Refining a minibinder against a Comamonas DUF861 protein

The starting design is an 83-residue minibinder with three helices. Its first two helices and the loop between them lie against strands and loops of the target, a DUF861 domain-containing protein from Comamonas.

Target sequence: MPAVTASAPFSTAPAAPTAPVKLVRIDPSDLSQARSGQPSRPLRGDTTYKTLDVFSGNGGKANAGVWEATAGAFRSHIQGYIEFCHIVEGSCRLVDPDGSVHHFQAGDSFVLPDGFSGHWEVDERVKKVFVTTDVDAPAAA

Starting design: ERERERERERERGKRELLERLRERIEILEEKAGKGDIEDPGQAYVRLRNYAAGLKERFPELRDSPTIKELLERLRRTVEEVEQ

Folding the sequences together gives this model.
Amino acid sequence: MPAVTASAPFSTAPAAPTAPVKLVRIDPSDLSQARSGQPSRPLRGDTTYKTLDVFSGNGGKANAGVWEATAGAFRSHIQGYIEFCHIVEGSCRLVDPDGSVHHFQAGDSFVLPDGFSGHWEVDERVKKVFVTTDVDAPAAA
Amino acid sequence: ERERERERERERGKRELLERLRERIEILEEKAGKGDIEDPGQAYVRLRNYAAGLKERFPELRDSPTIKELLERLRRTVEEVEQ
């Protein structure tokens, strides 16, 4: 049998017990290892970001971490994924494409769906935990 | 027959996912030209993670010249806007 389908212990690989899947803690209290960044074309001010990448799963399609931004205003265009945000410190506003303004502070949560195209406004600083998941059928552009 | 069908389906899935990576990088390049990349570092990490997932799912892609080219385009695009 040349087709070595027998070769690969592939066909003989048992359904072996695997190590238990464990939760992954997201700790927003220490961003010392976070990467720094900034918007490429801010709307106002000179916002800087810090992002701690904590989790990547489902083949890179699900990602989670902590993000903090300083004062300023910058665009947010979500394409190809959905983002859950939970504000843990500070405050911000999210502005919809039609100009509607939504205020968030520590304890608040929101979702930026695929296709969202608006902006953030931050008066002092804001810190969030986030989870993103890629979409299989992206919104029409 | 059956094995050939499964292999064709696997190959189609691989091509579709690779094409989606290409499309997302092209969109990022277009945004870079307009100055519209909101968080370049996040864009890099997300797309790098996607490419790593492809290599994990399809081990034959680990040395893919196509993925190497796409990741170099991604890296260059992000570095230029972060300057």

The binder's first helix reaches target His77, Gln79 and Asp134. Its loop runs past target Ser40, Tyr49 and Arg75, and its second helix crosses strands bearing target Asp53, Asn63 and Tyr81. All structures and binding outcomes here are computer predictions, not measurements.

Each trial alters the parent, meaning the best design so far. Replacements are always in the binder, and the partners they touch belong to the target.

Trial 1 changes glutamate 3 to aspartate, isoleucine 27 to leucine, aspartate 36 to leucine and glutamate 38 to tyrosine. Glu3 has no lasting contact, Ile27 rests on Gln79, and Asp36 forms a salt bridge with Arg75. Glu38 lies against Arg75 and Ser76 and hydrogen-bonds to Tyr49 and His77. Computed binding goes down. Leu27 keeps its partner, Leu36 meets Ser40, Arg75 and His77, and Tyr38 reaches Trp67, Phe74, Glu83 and Lys128. These contacts may not make up for the lost salt bridge.

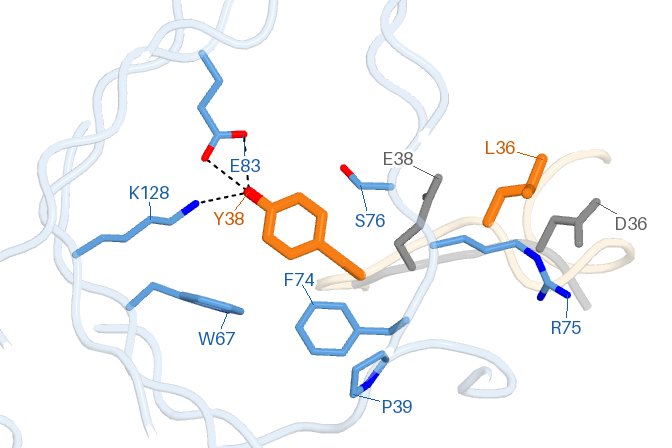
Glutamate 38 to tyrosine and aspartate 36 to leucine, with old side chains gray, new ones orange, and target residues including Trp67, Phe74 and Arg75 blue. These views use one predicted model apiece and draw its polar contacts as dashes; the text counts only contacts that most of the models share.

Trial 2 changes glutamate 38 to serine, glycine 41 to glutamine and valine 45 to histidine. Just past the loop that holds Glu38, Gly41 grazes target Arg35, and Val45 sits against Arg35 and Asp53. The predicted loss is large. The binder cannot be placed reliably, so its new contacts are unknown, though the bulkier helix residues may crowd Arg35.

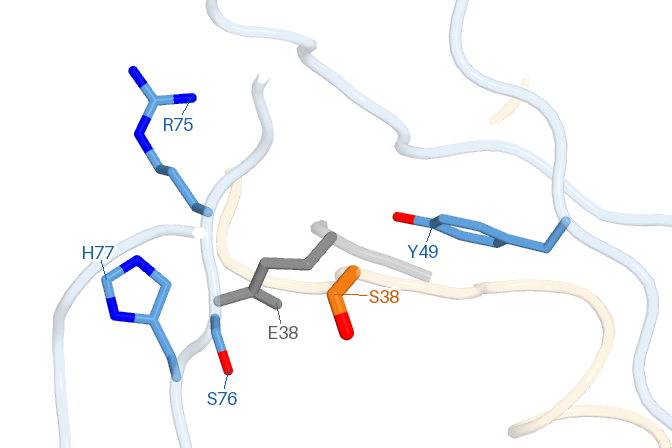
Glutamate 38 to serine, beside target Tyr49, Arg75, Ser76 and His77.

Trial 3 revisits two of those sites with glutamate 38 to proline and valine 45 to serine, adding glycine 53 to serine where the second helix brushes target Gly59. Computed binding falls sharply, and no dependable arrangement emerges. Proline restricts the backbone and removes its amide hydrogen, which could disturb the loop.

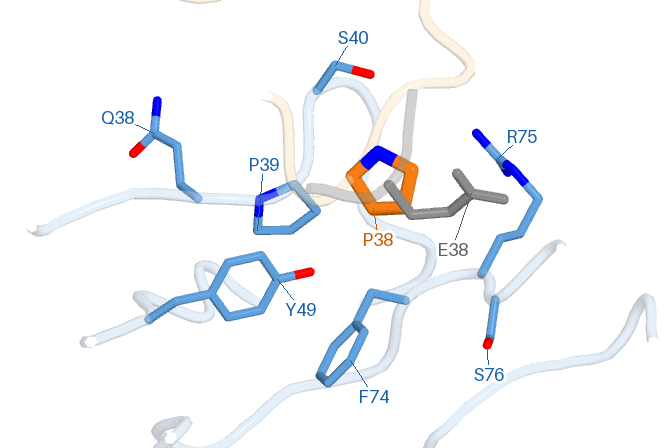
Glutamate 38 to proline, overlaid on the parent's pose near target Tyr49, Phe74 and Ser76.

Trial 4 combines arginine 20 to glutamate, alanine 32 to proline, glutamate 38 to proline and glutamine 42 to arginine. Arg20 lightly touches target Asp136, Gln42 skims Arg35 and Phe130, and Ala32 has no regular partner. The predicted effect is strongly negative, with the placement uncertain. Both new charges may face like charges, and proline could distort the first helix.

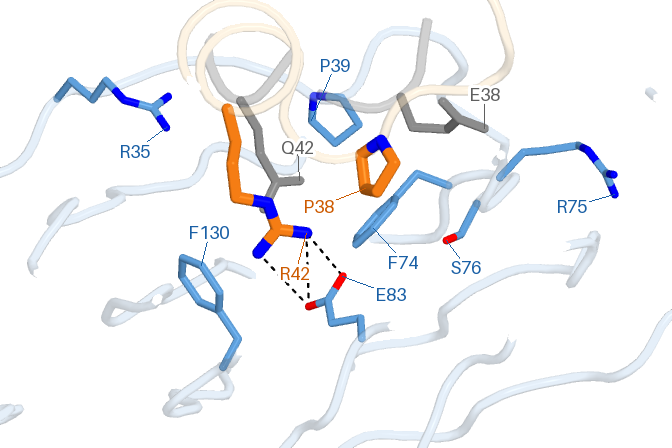
Glutamate 38 to proline and glutamine 42 to arginine, with target Arg35, Phe74 and Phe130.

Trial 5 changes arginine 20 to leucine, arginine 46 to phenylalanine and asparagine 49 to phenylalanine. On the second helix, Arg46 leans on target Tyr81 and hydrogen-bonds to Thr132, while Asn49 bonds to Ser56 and Asn63. A large predicted loss follows, without a trustworthy pose. Phenylalanine cannot supply side-chain hydrogen bonds, a plausible cost on this polar surface.

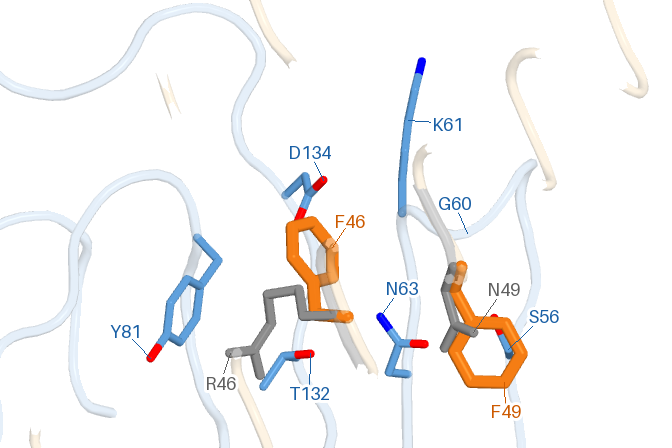
Arginine 46 and asparagine 49 to phenylalanine, overlaid on the parent's pose by target Ser56, Asn63, Tyr81 and Thr132.

Trial 6 tries glutamate 38 to phenylalanine, arginine 46 to leucine, glycine 53 to leucine and valine 81 to alanine. The newly varied site, Val81 in the binder's third helix, just reaches target Ser40. Computed binding drops steeply and the geometry is unresolved. Hydrophobic side chains may be poor substitutes for the polar contacts of Glu38 and Arg46.

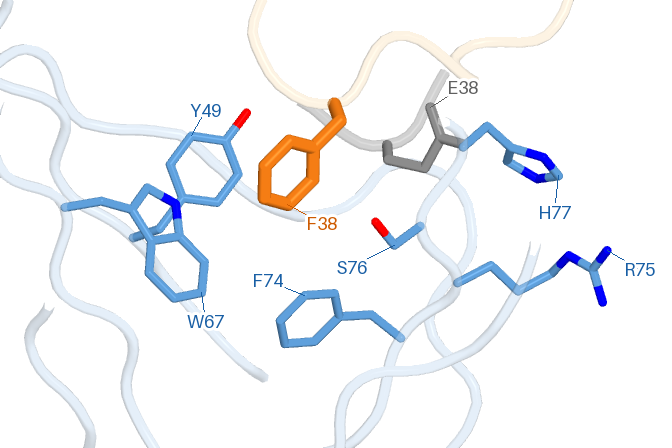
Glutamate 38 to phenylalanine, among target Tyr49, Trp67, Phe74 and Arg75.

Trial 7 changes glutamate 38 to glutamine, arginine 46 to leucine, asparagine 49 to threonine and glycine 53 to leucine. The old residues include those bonding to target Thr132, Ser56 and Asn63. The predicted effect is heavily negative, with no clear docking position. As in trial 5, disrupting the second helix's hydrogen bonds may contribute.

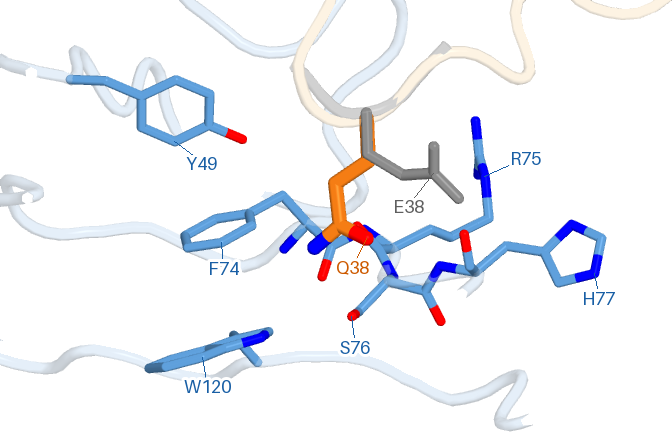
Glutamate 38 to glutamine, overlaid on the parent's pose near target Phe74, Arg75 and His77.

Trial 8 brings arginine 20 to lysine, lysine 31 to glutamate, lysine 34 to threonine and arginine 46 to asparagine. Lys31 lies against target His77 and hydrogen-bonds to it, and the backbone of Lys34 bonds to Arg41. Computed binding goes far down. The new contacts are uncertain, but asparagine may be too short to stand in for Arg46.

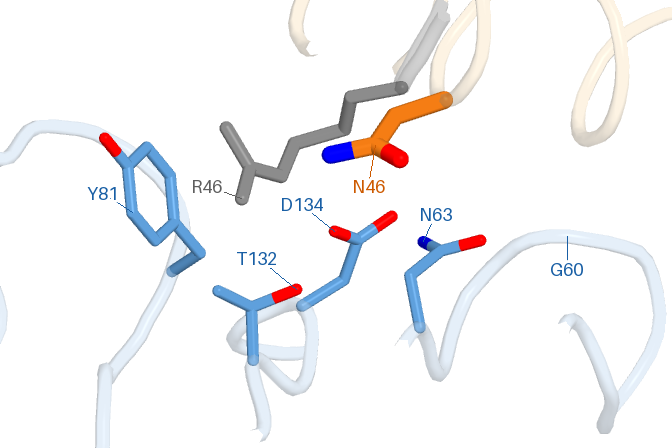
Arginine 46 to asparagine, with target Tyr81, Thr132 and Asp134.

Trial 9 changes arginine 20 to serine, lysine 31 to glutamate and aspartate 39 to serine. In the binder's loop, Asp39 rests against target Tyr49. The result is a large predicted loss and an ill-defined complex. The charge reversal at position 31, shared with trial 8, is a suspect, though neither trial isolates it.

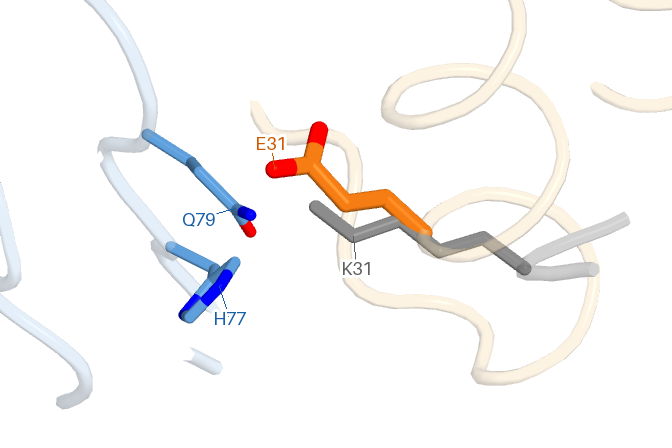
Lysine 31 to glutamate, beside target His77 and Gln79.

Trial 10 combines arginine 20 to tyrosine, isoleucine 37 to valine and glutamate 38 to arginine. Ile37 holds target Ser40 through backbone hydrogen bonds. The predicted effect is strongly negative, and the binder finds no convincing position. An arginine at 38 might be crowded, or repelled by target Arg75.

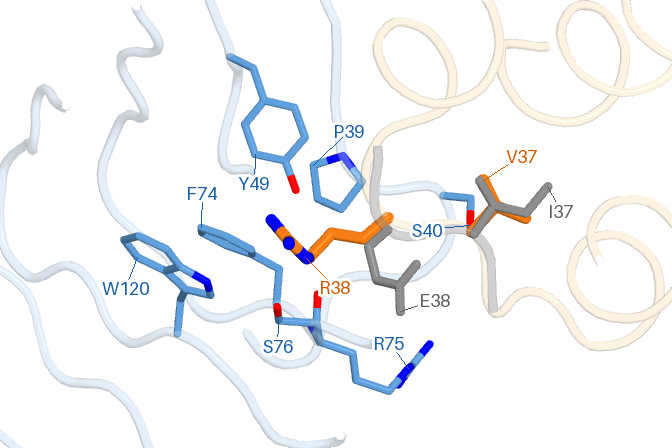
Glutamate 38 to arginine and isoleucine 37 to valine, overlaid on the parent's pose by target Ser40, Phe74 and Arg75.

Trial 11 changes lysine 34 to glutamate, isoleucine 37 to valine, glutamate 38 to threonine and glycine 41 to serine, along the stretch that meets target Arg41, Ser40, Ser76 and Arg35. Computed binding goes down, though less than in trial 10. With the pose again unreliable, contacts cannot explain the difference.

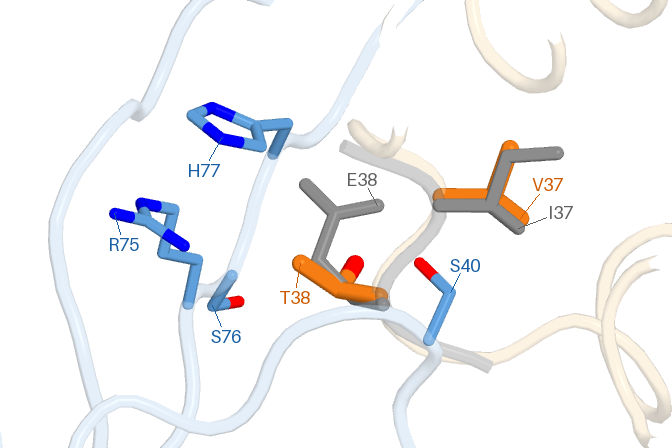
Glutamate 38 to threonine and isoleucine 37 to valine, near target Ser40, Arg75 and Ser76.

Trial 12 tries arginine 24 to glutamine, lysine 31 to arginine and arginine 46 to glutamate. Arg24 forms a salt bridge with target Asp134, and Arg46 bonds to nearby Thr132. The predicted loss is large, leaving no credible placement. Removing positive charge and adding a carboxylate near Asp134 probably creates repulsion.

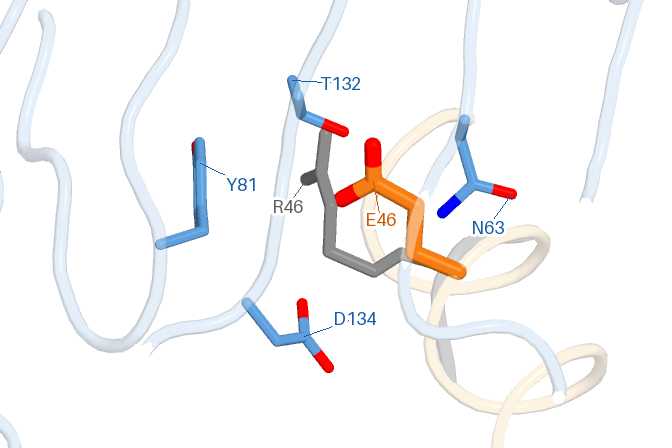
Arginine 46 to glutamate, overlaid on the parent's pose with target Tyr81, Thr132 and Asp134.

Trial 13 changes arginine 24 to tyrosine, glutamate 38 to alanine and alanine 43 to glutamine. Arg24 pairs with target Asp134, Glu38 lies along Arg75 and Ser76, and Ala43 makes no consistent contact. Computed binding goes up, and all three replacements pass into a new parent.

Tyr24 lies against target Gly80, Asp134 and Pro138 and hydrogen-bonds to the backbone of Val135. Ala38 tucks against Phe74 and Ser76, and Gln43 touches and bonds to Tyr81. Elsewhere, binder Arg20 gains a bond to the backbone of Asp136, and Ile27 reaches Pro138. A broad ring, a compact loop residue and an added polar contact could each help, but their shares cannot be separated.

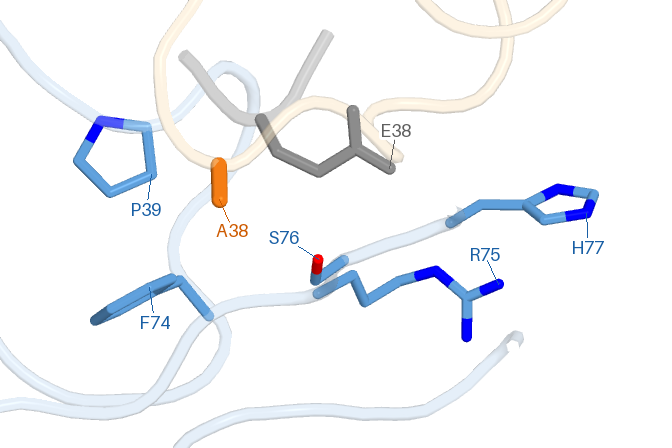
Glutamate 38 to alanine, with target Phe74, Arg75 and Ser76.

Trial 14 changes isoleucine 37 to glutamine, glutamine 42 to tyrosine and tyrosine 50 to threonine. In the parent these touch target Ser40, Phe130 and Lys61, respectively. The predicted effect is negative. Gln37 keeps the backbone bonds, Tyr42 spreads over Asn63, Phe130 and Thr132, and Thr50 bonds to the backbone of Gly60. However, binder Tyr24 and Ile27 both leave Pro138, suggesting that the local additions come at the first helix's expense.

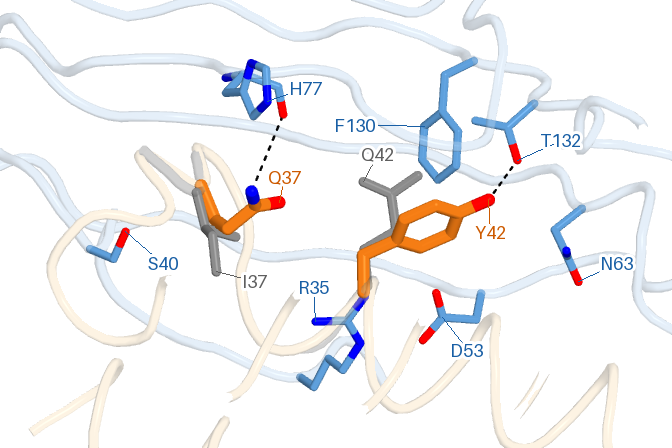
Glutamine 42 to tyrosine and isoleucine 37 to glutamine, with target Ser40, Asn63, Phe130 and Thr132.

Trial 15 combines glutamate 23 to asparagine, isoleucine 27 to leucine, aspartate 36 to asparagine and aspartate 39 to glycine. Glu23 and Ile27 rest on target Pro138. Asp36 pairs with Arg75, while Asp39 now pairs with Arg35 and bonds to Tyr49 and Thr51. Computed binding falls steeply, and the pose becomes doubtful. Losing the loop's acidic partners for those arginines is a likely cause.

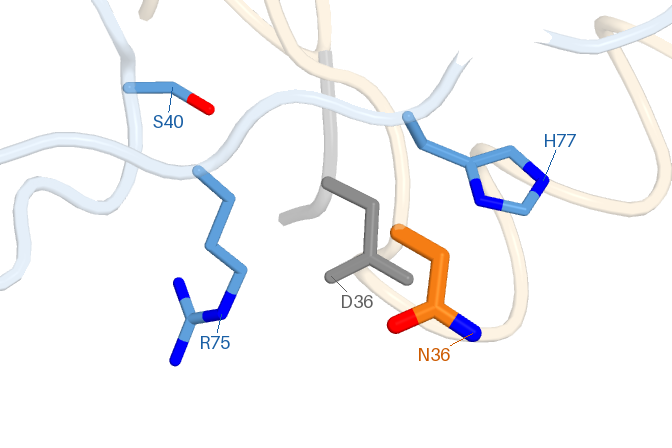
Aspartate 36 to asparagine, beside target Ser40, Arg75 and His77.

Trial 16 changes glutamate 23 to lysine, lysine 31 to arginine, isoleucine 37 to serine and asparagine 49 to glycine. Glu23 touches target Pro138, Lys31 bonds to His77 and Gln79, Ile37 to Ser40, and Asn49 to Ser56 and Asn63. A large predicted loss results. Ser37 preserves the backbone bonds, but Lys23 loses its contact, and Arg31 and Gly49 only skim the surface. The missing hydrogen bonds probably matter, and glycine may also loosen the helix.

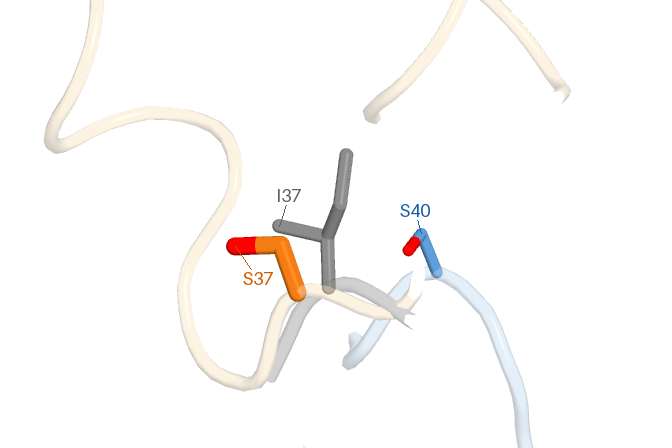
Isoleucine 37 to serine, next to target Ser40.

Trial 17 tries lysine 31 to asparagine, valine 45 to threonine and valine 81 to alanine. Lys31 engages target His77 and Gln79, Val45 sits against Asp53, and Val81 against Ser40. The predicted effect is positive, and this variant becomes the parent. Asn31 keeps the hydrogen bonds with a shorter side chain, Thr45 stays on Asp53, and Ala81 makes only glancing contact. Binder Ala38 also gains a backbone bond to Arg75. The smaller residues may let the loop settle, and a hydroxyl may suit Asp53 better than a methyl.

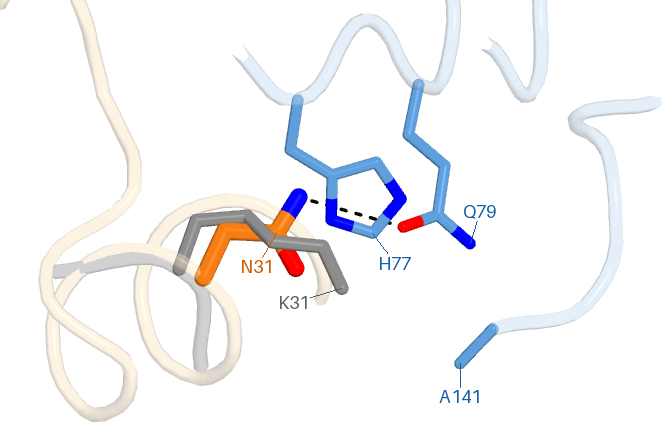
Lysine 31 to asparagine, with target His77, Gln79 and Ala141.

Trial 18 changes arginine 20 to lysine, glutamate 23 to glutamine, glutamate 26 to aspartate and threonine 77 to alanine. Arg20 forms a salt bridge with target Asp136 and Glu23 touches Pro138, while the other two have no stable partners. There is a predicted gain, and all four replacements are carried forward. Lys20 still bonds to the backbone of Asp136 but lacks the salt bridge, and Gln23 remains on Pro138. The contacts do not explain this gain.

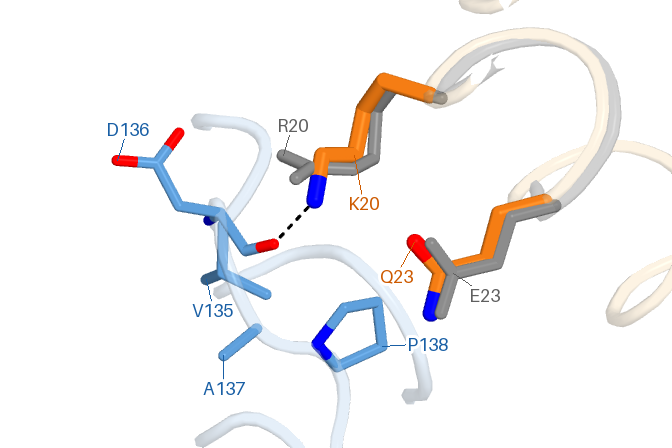
Arginine 20 to lysine and glutamate 23 to glutamine, along target Val135 through Pro138.

Trial 19 changes glutamine 23 to alanine, isoleucine 37 to histidine, tyrosine 50 to aspartate and alanine 81 to serine. Gln23 touches target Pro138, Tyr50 lies on Lys61, and the backbones of Ile37 and Ala81 bond to Ser40. Computed binding goes down sharply. His37 retains its backbone bonds, but Ala23 loses contact, Ser81 only grazes Ser40, and binder Asn31 releases His77. Asp50 bonds to the backbone of Lys61 yet sits close to target Asp134, so repulsion may add to the cost.

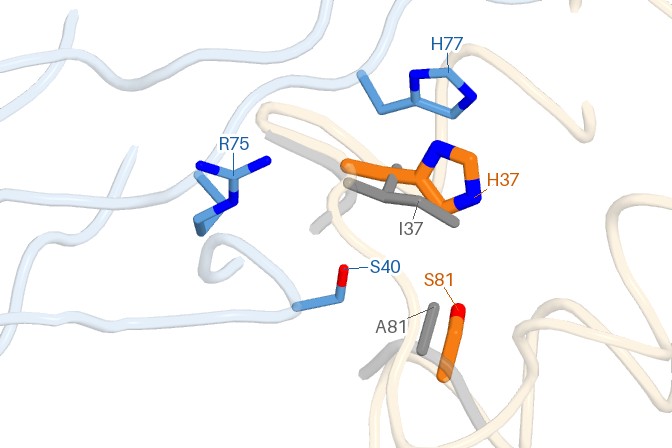
Isoleucine 37 to histidine and alanine 81 to serine, near target Ser40, Arg75 and His77.

The best design is therefore that of trial 18, which also carries the replacements from trials 13 and 17. Its predicted binding is far better than the starting design's, and its interface is modelled with confidence.

Final design: ERERERERERERGKRELLEKLRQYIDILEENAGKGDIADPGQQYTRLRNYAAGLKERFPELRDSPTIKELLERLRRAVEEAEQ

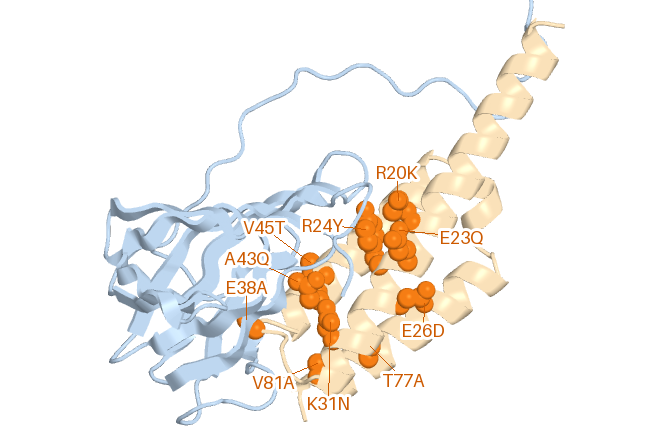
The final complex, with the target pale blue, the binder pale orange and side chains that differ from the start as orange spheres.

On the binder's first helix, the predictions favor tyrosine at 24 and isoleucine at 27 against target Pro138, supported by glutamine at 23, lysine at 20 near Asp136, and a compact hydrogen-bonding residue at 31 for His77 and Gln79. In the loop, they favor aspartates at 36 and 39, facing target Arg75 and Arg35, with alanine at 38 against Phe74. Position 37 holds Ser40 through its backbone, a contact that several side chains preserve.

On the second helix, the favored residues are mostly polar: glutamine at 43 for target Tyr81, threonine at 45 for Asp53, arginine at 46 for Tyr81 and Asp134, asparagine at 49 for Ser56 and Asn63, and tyrosine at 50 along Lys61. Because the replacements come in groups, these preferences describe a combination more surely than any single residue. Within that limit, the predictions argue against acidic residues at binder positions 31, 46 or 50, prolines at 32 or 38, removing the loop's aspartates, and trading the polar contacts at 46 and 49 for hydrophobic bulk.